Researcher: The target is the Asl1-like glycosyl hydrolase catalytic domain-containing protein from the Pseudomonas syringae group, possibly just one domain of it.
Target sequence: MARCLLHSVPGHEPGRDPRIDYLAFHWYDYGLSGMLDRLSKYGKPFWVTEFANWHALDDGMQIDSVEKQKQQMADMVATLEQRADVFRYAWFTGRMNPDPHFSSLLNNEGQLTELGQYYLSLPHSE
The binder is a nanobody, and both chains are numbered sequentially as shown.
Starting binder sequence: QVQLVESGGGLVQSGDSLRLSCTASGRTSDIHYMGWYRQAPGKRRELVADISKHGIPAYADSVKGRFTISRDNTKDTVYLQMNSLKPEDTAVYYCNAFDTYYPRAYWGKGTQVTVSS

Predicted structure:
């Protein structure tokens, strides 16, 4: 099931700030591109403050291996990098135990997981 | 409504190669993932490989290094190159397409792959 938490993040210079309003949210399922398209009607850039894929339905699309989560990470990053209206994004999470969807970047010893190494290898814009 | 048509199955010997293809038709604009599942007699249907519109694949561990998935978005077609085939690869192979905009899976009728020793 998708989790989406929307809120506006205003600019921080008091009294005379140009307002920098972002739609900030979390996303934990397939369908990121469709959700961003539907939210575009509000005319604000996006800050995807947490994302991964935790799809657990037994429909053949469940995320139950590191290979699937690597695919999801790369695909969602590609989706976000293609869009001019995405300000920032951050993968969730550093460490998680238990980690049934293989979304941890760090293991219990604080070392990079296979996913964590993969994340560092992806192309990013500055 | 999306229809999927597979081709390329058959009977081959161990060590041979096959190439499967699957073409989607109908309302295909929101199909994000295309791929292949397989089902051997007495087994559950399992993912073999899929690939996103961005060209990012995922493979089952049992086929990594031997199978390659690719996709031509201009033809709404997905391909599975199956090298170094083994008798345990024998199954009905089903094309799958997943619409992530309006989440729904579509399935082909399947094509038989038989690998004799």
How does this starting design sit?

Modeller: All three CDRs face the target. In CDR1, H32 and Y33 hydrogen-bond to target D75, and Y33 also reaches target Q72 and lies against target Y30 and Q71. In CDR2, D50 forms a salt bridge with target K68, S52 and H54 hydrogen-bond to target D75, and I56 nestles among target Q71, A74 and D75. In CDR3, F98 covers target Y30 and M61, T100 touches target Y30, and Y101 rests on target G34 and D37. Keep in mind that none of this is measured: the structures, and every effect on binding we discuss, come from a structure prediction model's own scoring of the interface.

Researcher: Take I56Q/Y101F, one mutation in CDR2 and one in CDR3. What is the binding consequence?

Modeller: Decline, by prediction. The parent's I56 sits against target Q71, A74 and D75, and its backbone hydrogen-bonds to Q71. Y101 lies on target G34 and D37. For the mutant, the model finds no placement it trusts, so there are no new contacts to read. Glutamine is more polar than isoleucine, which may suit the spot beside A74 less well, but Y101F could equally be responsible. The parent stays.

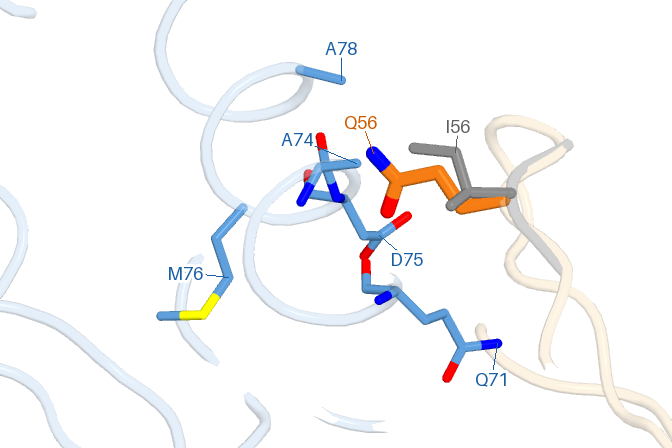
Close-up of I56Q, with the old side chain in gray, the new one in orange, and target residues Q71, A74, D75, M76 and A78 in blue. Here and below, any dashes link polar atoms that lie close in one sampled model; the description keeps to bonds found in a majority of the models.

Researcher: Now I56F/Y59H/Y101I on the same parent. Does it leave binding intact?

Modeller: No, it is predicted to impair it. Once more the mutant has no dependable pose. The parent's I56 has the neighbours already described, Y59 only grazes target E67, and Y101 covers G34 and D37. Phenylalanine is greasy like isoleucine but bulkier, so size may matter at 56. With three mutations together, that remains a guess. The parent is unchanged.

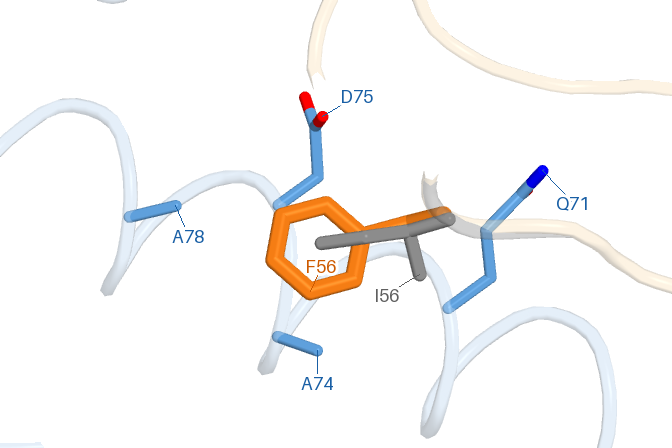
Close-up of I56F beside target residues Q71, A74, D75 and A78.

Researcher: I56Q returns, this time with N96G at the start of CDR3. Where does I56Q/N96G land relative to the parent?

Modeller: Below it, according to the prediction. N96 makes only slight contact with target M61, so the parent has little to lose there, whereas I56 is well surrounded. The model gives no reliable pose for the mutant. I56Q has now been in two declining mutants with different companions, which raises suspicion about it without isolating it. We keep the parent.

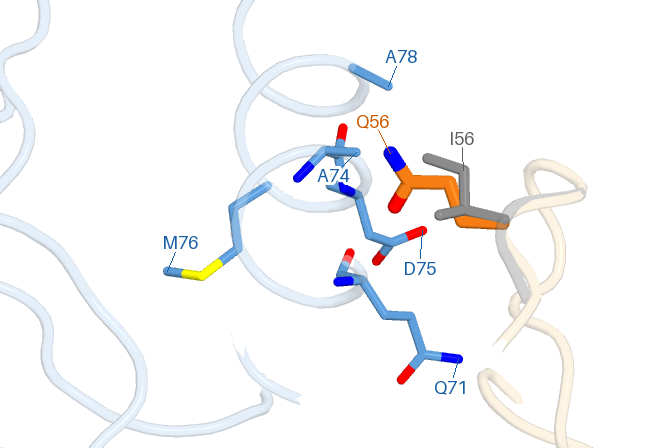
Close-up of I56Q beside target residues Q71, A74, D75, M76 and A78.

Researcher: Next is H54R/I56T/Y101P, two mutations in CDR2 and one in CDR3. Is it likely to make the binder stickier toward the target?

Modeller: No, the model expects it to be less sticky. In the parent, H54 hydrogen-bonds to target D75 and Q82 and leans on A78 and T79, while I56 and Y101 hold their usual places. All three are replaced at once, and the mutant's pose can't be trusted. Threonine is smaller than isoleucine and may fill the space at 56 less well, but nothing here separates the three mutations. The parent carries on.

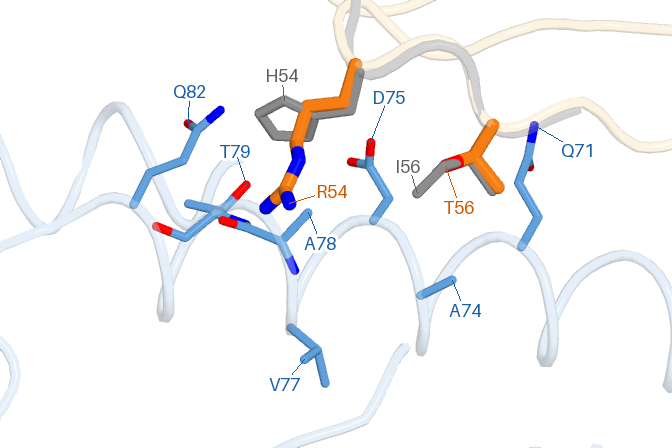
Close-up of I56T and H54R beside target residues Q71, A74, D75, V77, A78, T79 and Q82.

Researcher: Y33D/Y101D puts an acid in CDR1 and another in CDR3. A verdict on the consequence?

Modeller: Decline, again a prediction. The parent's Y33 lies against target Y30 and Q71 and hydrogen-bonds to target Q72 and D75. The mutant has no settled pose. An aspartate at 33 would bring negative charge toward D75, which is also negative, so repulsion is a plausible cause. Y101D may contribute too. The parent holds.

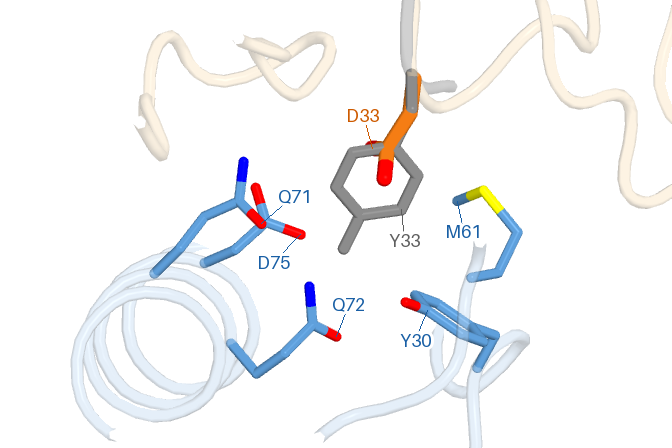
Close-up of Y33D beside target residues Y30, M61, Q71, Q72 and D75.

Researcher: H54N/F98Y/P103K changes one CDR2 residue and two in CDR3. Does it leave binding intact?

Modeller: Yes, and it is predicted to improve it by a large margin. N54 hydrogen-bonds to target D75 and T79, giving up H54's bond to Q82. Y98 keeps F98's contacts with target Y30 and M61. P103 had no steady contact, but K103 now lies against target D29, where its positive charge plausibly suits the acid. Y101 also shifts from target G34 to R38, and A58 loses its contact with K68. The credit belongs to the three mutations jointly. This mutant becomes the parent.

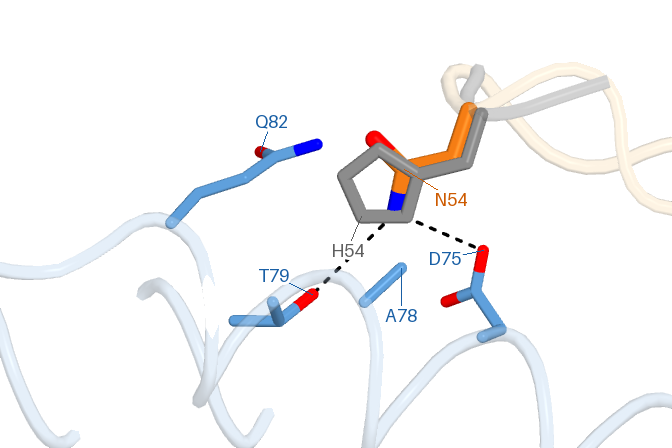
Close-up of H54N beside target residues D75, A78, T79 and Q82.

Researcher: From that new parent, T100L/K103Y alters two CDR3 positions. Where does it land?

Modeller: Far below the parent, in the model's ranking. The parent's T100 touches target Y30 and its K103 touches target D29. The mutant has no pose worth reading. Tyrosine lacks lysine's positive charge, so a poorer match to D29 is one possible reason, though T100L is not cleared. The parent remains.

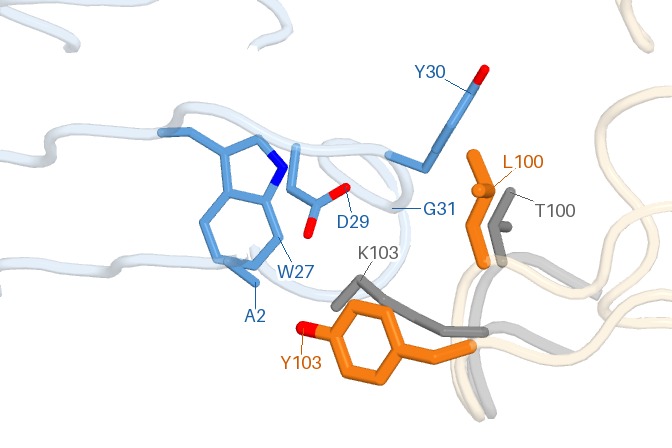
Close-up of K103Y and T100L beside target residues A2, W27, D29, Y30 and G31.

Researcher: N54T/Y59F makes two modest changes in CDR2. Is the binder likely to be stickier?

Modeller: No, it is predicted to be less sticky. This time the pose is readable. T54 keeps a hydrogen bond to target D75 but loses the one to T79, along with N54's packing against D75. F59 brushes target E67 just as Y59 does. The thinner contact at 54 fits the drop, but Y59F can't be excluded. The parent stands.

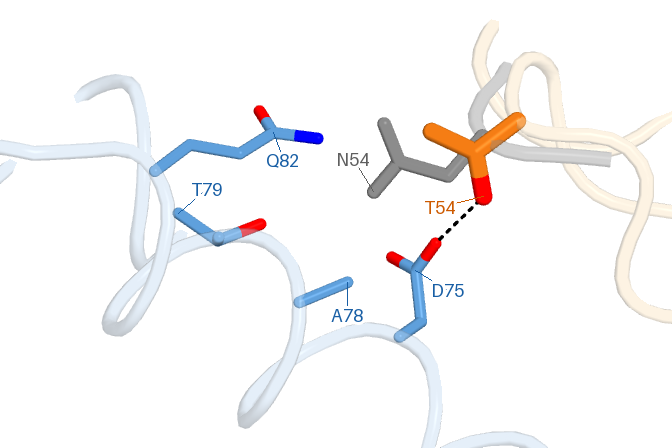
Close-up of N54T beside target residues D75, A78, T79 and Q82.

Researcher: S52L/N54L swaps two polar CDR2 side chains for greasy ones. In one word?

Modeller: Decline, and a large one by prediction. In the parent, S52 hydrogen-bonds to target D75, and N54 bonds to both D75 and T79. The model can't place the mutant reliably. A leucine side chain can't replace the serine's hydrogen bond, which may be part of the cost. Whether position 54 also objects to leucine can't be told from this pair. We stay with the parent.

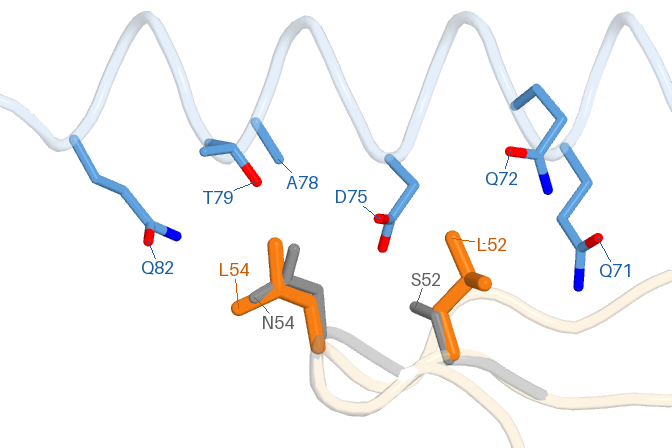
Close-up of N54L and S52L beside target residues Q71, Q72, D75, A78, T79 and Q82.

Researcher: N96S/R104K touches both ends of CDR3. Does it leave binding intact?

Modeller: Yes, and the prediction is that it improves it. The contacts don't say why. N96 only skims target M61, and S96 has no steady contact at all. Position 104 has none either, as arginine or as lysine. The gain is best recorded as unexplained and shared. This mutant is the new parent.

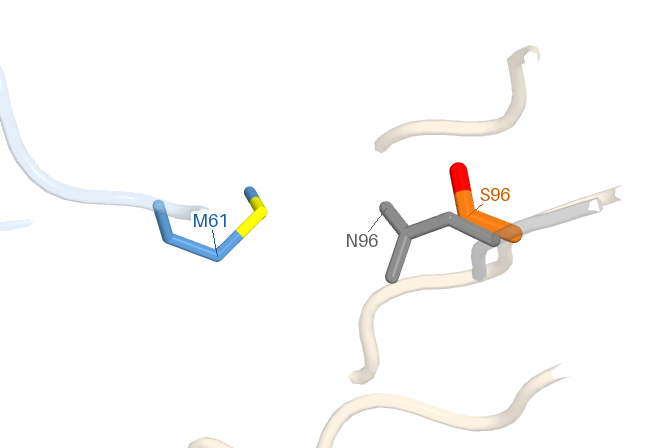
Close-up of N96S beside target residue M61.

Researcher: D50Q/I56L/T100I, then: two mutations in CDR2 and one in CDR3. Where does it land?

Modeller: Far below the parent, as modelled. Q50 still hydrogen-bonds to target Q71 but loses D50's salt bridge with target K68, as expected when a neutral side chain replaces an acid. L56 keeps the backbone bond to Q71 and the contacts with A74 and D75, but no longer lies against Q71. I100 still touches target Y30. N54, though not mutated, also loses contacts with D75 and A78. The mutations can't be ranked by blame, and the parent is kept.

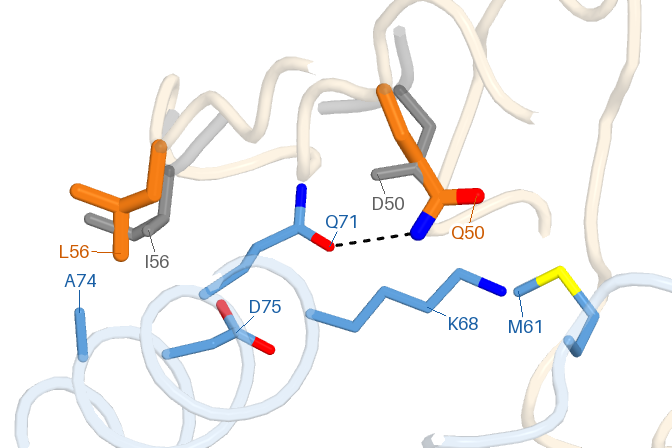
Close-up of I56L and D50Q beside target residues M61, K68, Q71, A74 and D75.

Researcher: K53S/S96N changes a CDR2 residue and puts asparagine back at 96. Is it likely to be stickier?

Modeller: No, likely less sticky, the model suggests. Position 53 has no steady contact as lysine or as serine, and N96 regains only its faint touch on target M61. The contacts therefore don't explain the decline. It agrees with serine being preferred at 96, but K53S clouds the test. The parent stays put.

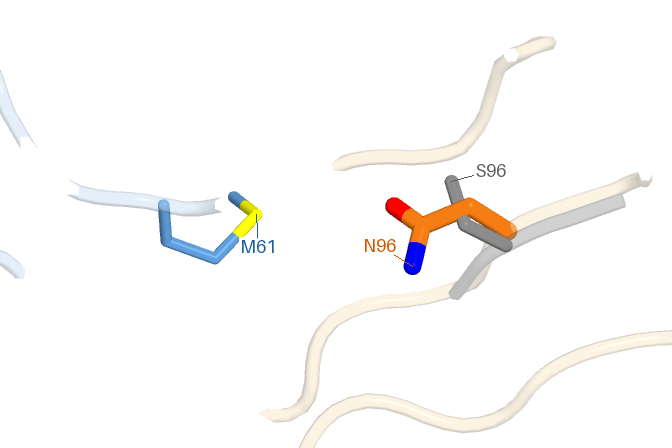
Close-up of S96N beside target residue M61.

Researcher: S52G/Y98K affects CDR2 and the middle of CDR3. One word?

Modeller: Decline, predicted to be large. G52 loses S52's hydrogen bond to target D75 and only brushes Q71. K98 gives up target Y30, keeps M61 and gains a hydrogen bond to the backbone of G60. However, it also sits near target K68, and two positive charges there probably repel. N54 loses contacts with D75 and A78 as well. Small gains by D50 and Y101 don't offset this in the prediction. The parent is retained.

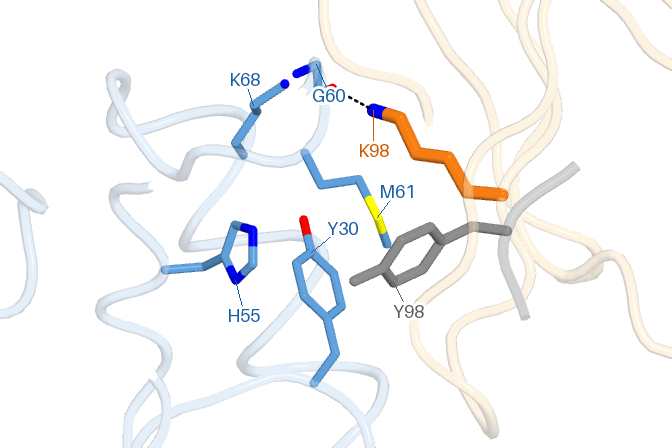
Close-up of Y98K beside target residues Y30, H55, G60, M61 and K68.

Researcher: Y33H/Y101Q replaces a tyrosine in CDR1 and another in CDR3. Is binding left intact?

Modeller: No, the model has it badly impaired. H33 still touches target Y30 and M61 and hydrogen-bonds to Q72, but it loses Q71 and the bond to D75. Q101 drops Y101's contact with target R38. Histidine is smaller than tyrosine, which may explain the shorter list at 33. Both positions lose something, so the blame is shared, and the parent survives.

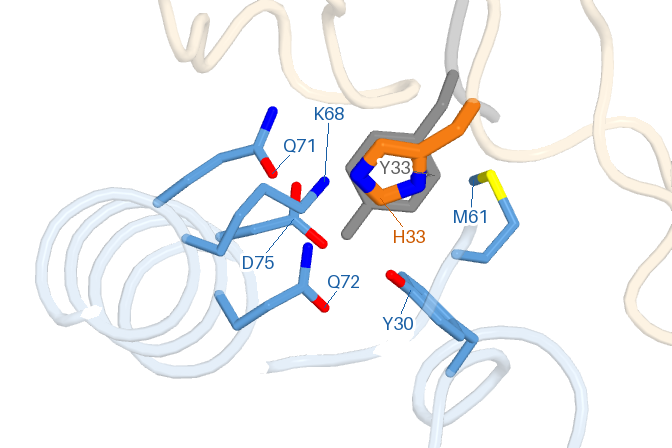
Close-up of Y33H beside target residues Y30, M61, K68, Q71, Q72 and D75.

Researcher: H32K/I56N pairs a CDR1 mutation with one in CDR2. Where does it land?

Modeller: Far below the parent, again by prediction. The parent's H32 hydrogen-bonds to target D75 and rests on it, and I56 keeps its usual neighbours. The mutant has no trustworthy pose. Lysine's charge might look welcome beside D75, but the pair fares badly all the same. Asparagine is smaller and more polar than isoleucine, a likely handicap at 56. The parent is unchanged.

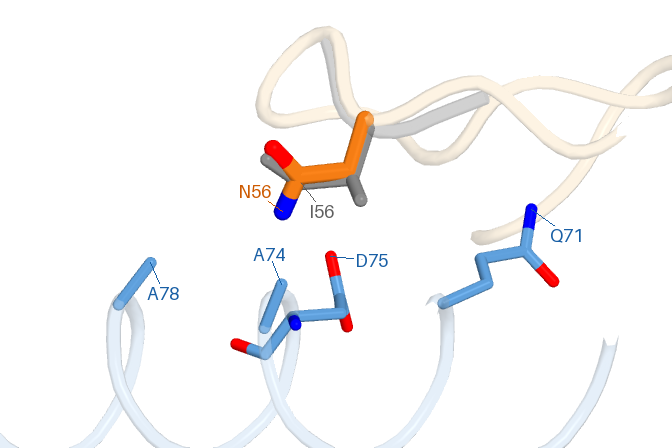
Close-up of I56N beside target residues Q71, A74, D75 and A78.

Researcher: I51E/Y59R/Y98H spans CDR2 and CDR3. Is it likely to be stickier?

Modeller: No, less sticky is the prediction. E51 and R59 touch the target as lightly as I51 and Y59 do, at Q71 and E67 respectively. H98 keeps target M61 but loses Y30, perhaps because its ring is smaller than tyrosine's. N54 again loses contacts with D75 and A78, and the binder's own D61 ends up near target E67, acid beside acid. New contacts from A105 and W107 don't rescue the ranking. The parent persists.

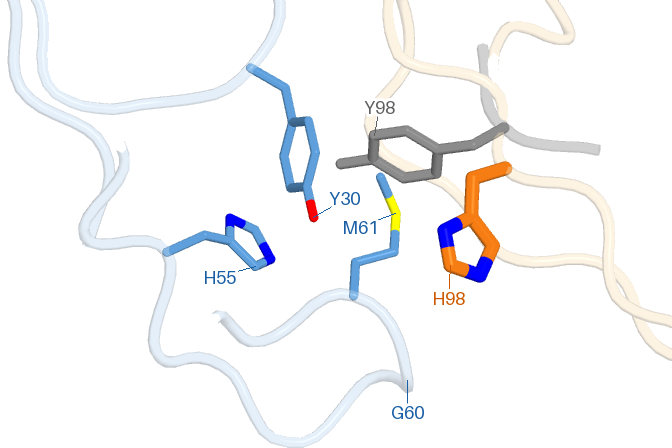
Close-up of Y98H beside target residues Y30, H55, G60 and M61.

Researcher: N54L/A58L places two leucines in CDR2. One word?

Modeller: Improvement, as predicted. L54 gives up N54's hydrogen bonds to target D75 and T79 and rests on A78 and T79 instead. L58 covers target E67, K68 and Q71, where A58 touched only Q71. The larger greasy side chains probably bury more surface. There is a price: Y33 loses its bond to D75, and D50 its salt bridge with K68. N54L also appeared beside S52L in a steep decline, so leucine at 54 seems to depend on its company. This mutant becomes the parent.

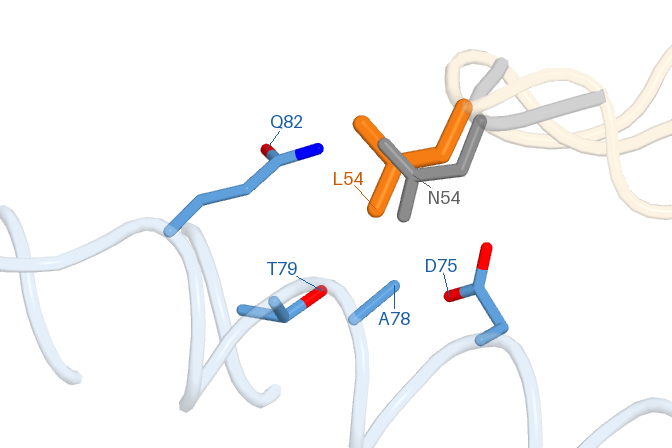
Close-up of N54L beside target residues D75, A78, T79 and Q82.

Researcher: Which design is best overall, and what does this target want from a binder?

Modeller: The last mutant is the overall best, predicted to be far better than the start. It carries H54L, A58L, N96S, F98Y, P103K and R104K.
Best design: QVQLVESGGGLVQSGDSLRLSCTASGRTSDIHYMGWYRQAPGKRRELVADISKLGIPLYADSVKGRFTISRDNTKDTVYLQMNSLKPEDTAVYYCSAYDTYYKKAYWGKGTQVTVSS

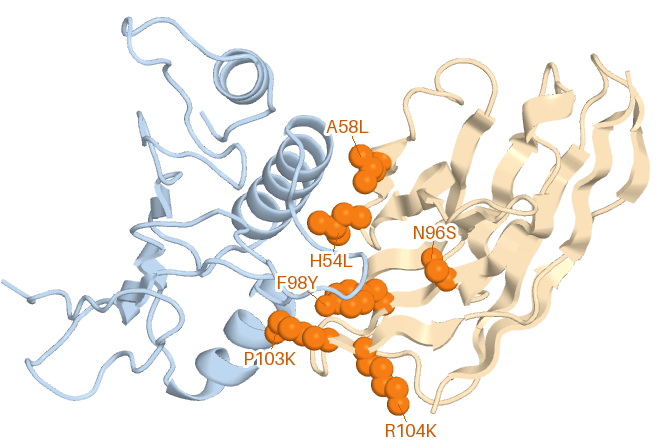
The whole final complex, with the target in pale blue, the binder in pale orange, and the side chains that differ from the start as orange spheres.

Modeller: The predictions favor a CDR2 that settles on the target helices. Isoleucine at 56 is the steadiest lesson: glutamine, phenylalanine, threonine, leucine and asparagine all accompany declines, though always with other mutations. Serine at 52, bonded to target D75, is worth keeping, since leucine and glycine both come with large drops. Aspartate at 50 also looks worth keeping, though its one replacement was tested in company. Position 54 accepts asparagine or leucine in improving mutants, and leucine at 58 adds cover.

Around that core, the predictions favor tyrosines at 33, 98 and 101, facing target Y30, M61, Q71, Q72 and R38. Acid or histidine at 33, lysine or histidine at 98, and every substitute tried at 101 belong to declining mutants. Lysine at 103 suits the acidic D29, and threonine at 100 is best left alone. What to avoid is positive charge near target K68, negative charge near D75 or E67, and the loss of several anchors at once. The benefit of serine at 96 and lysine at 104 has no visible cause, and most of these lessons would be firmer with each mutation modelled alone.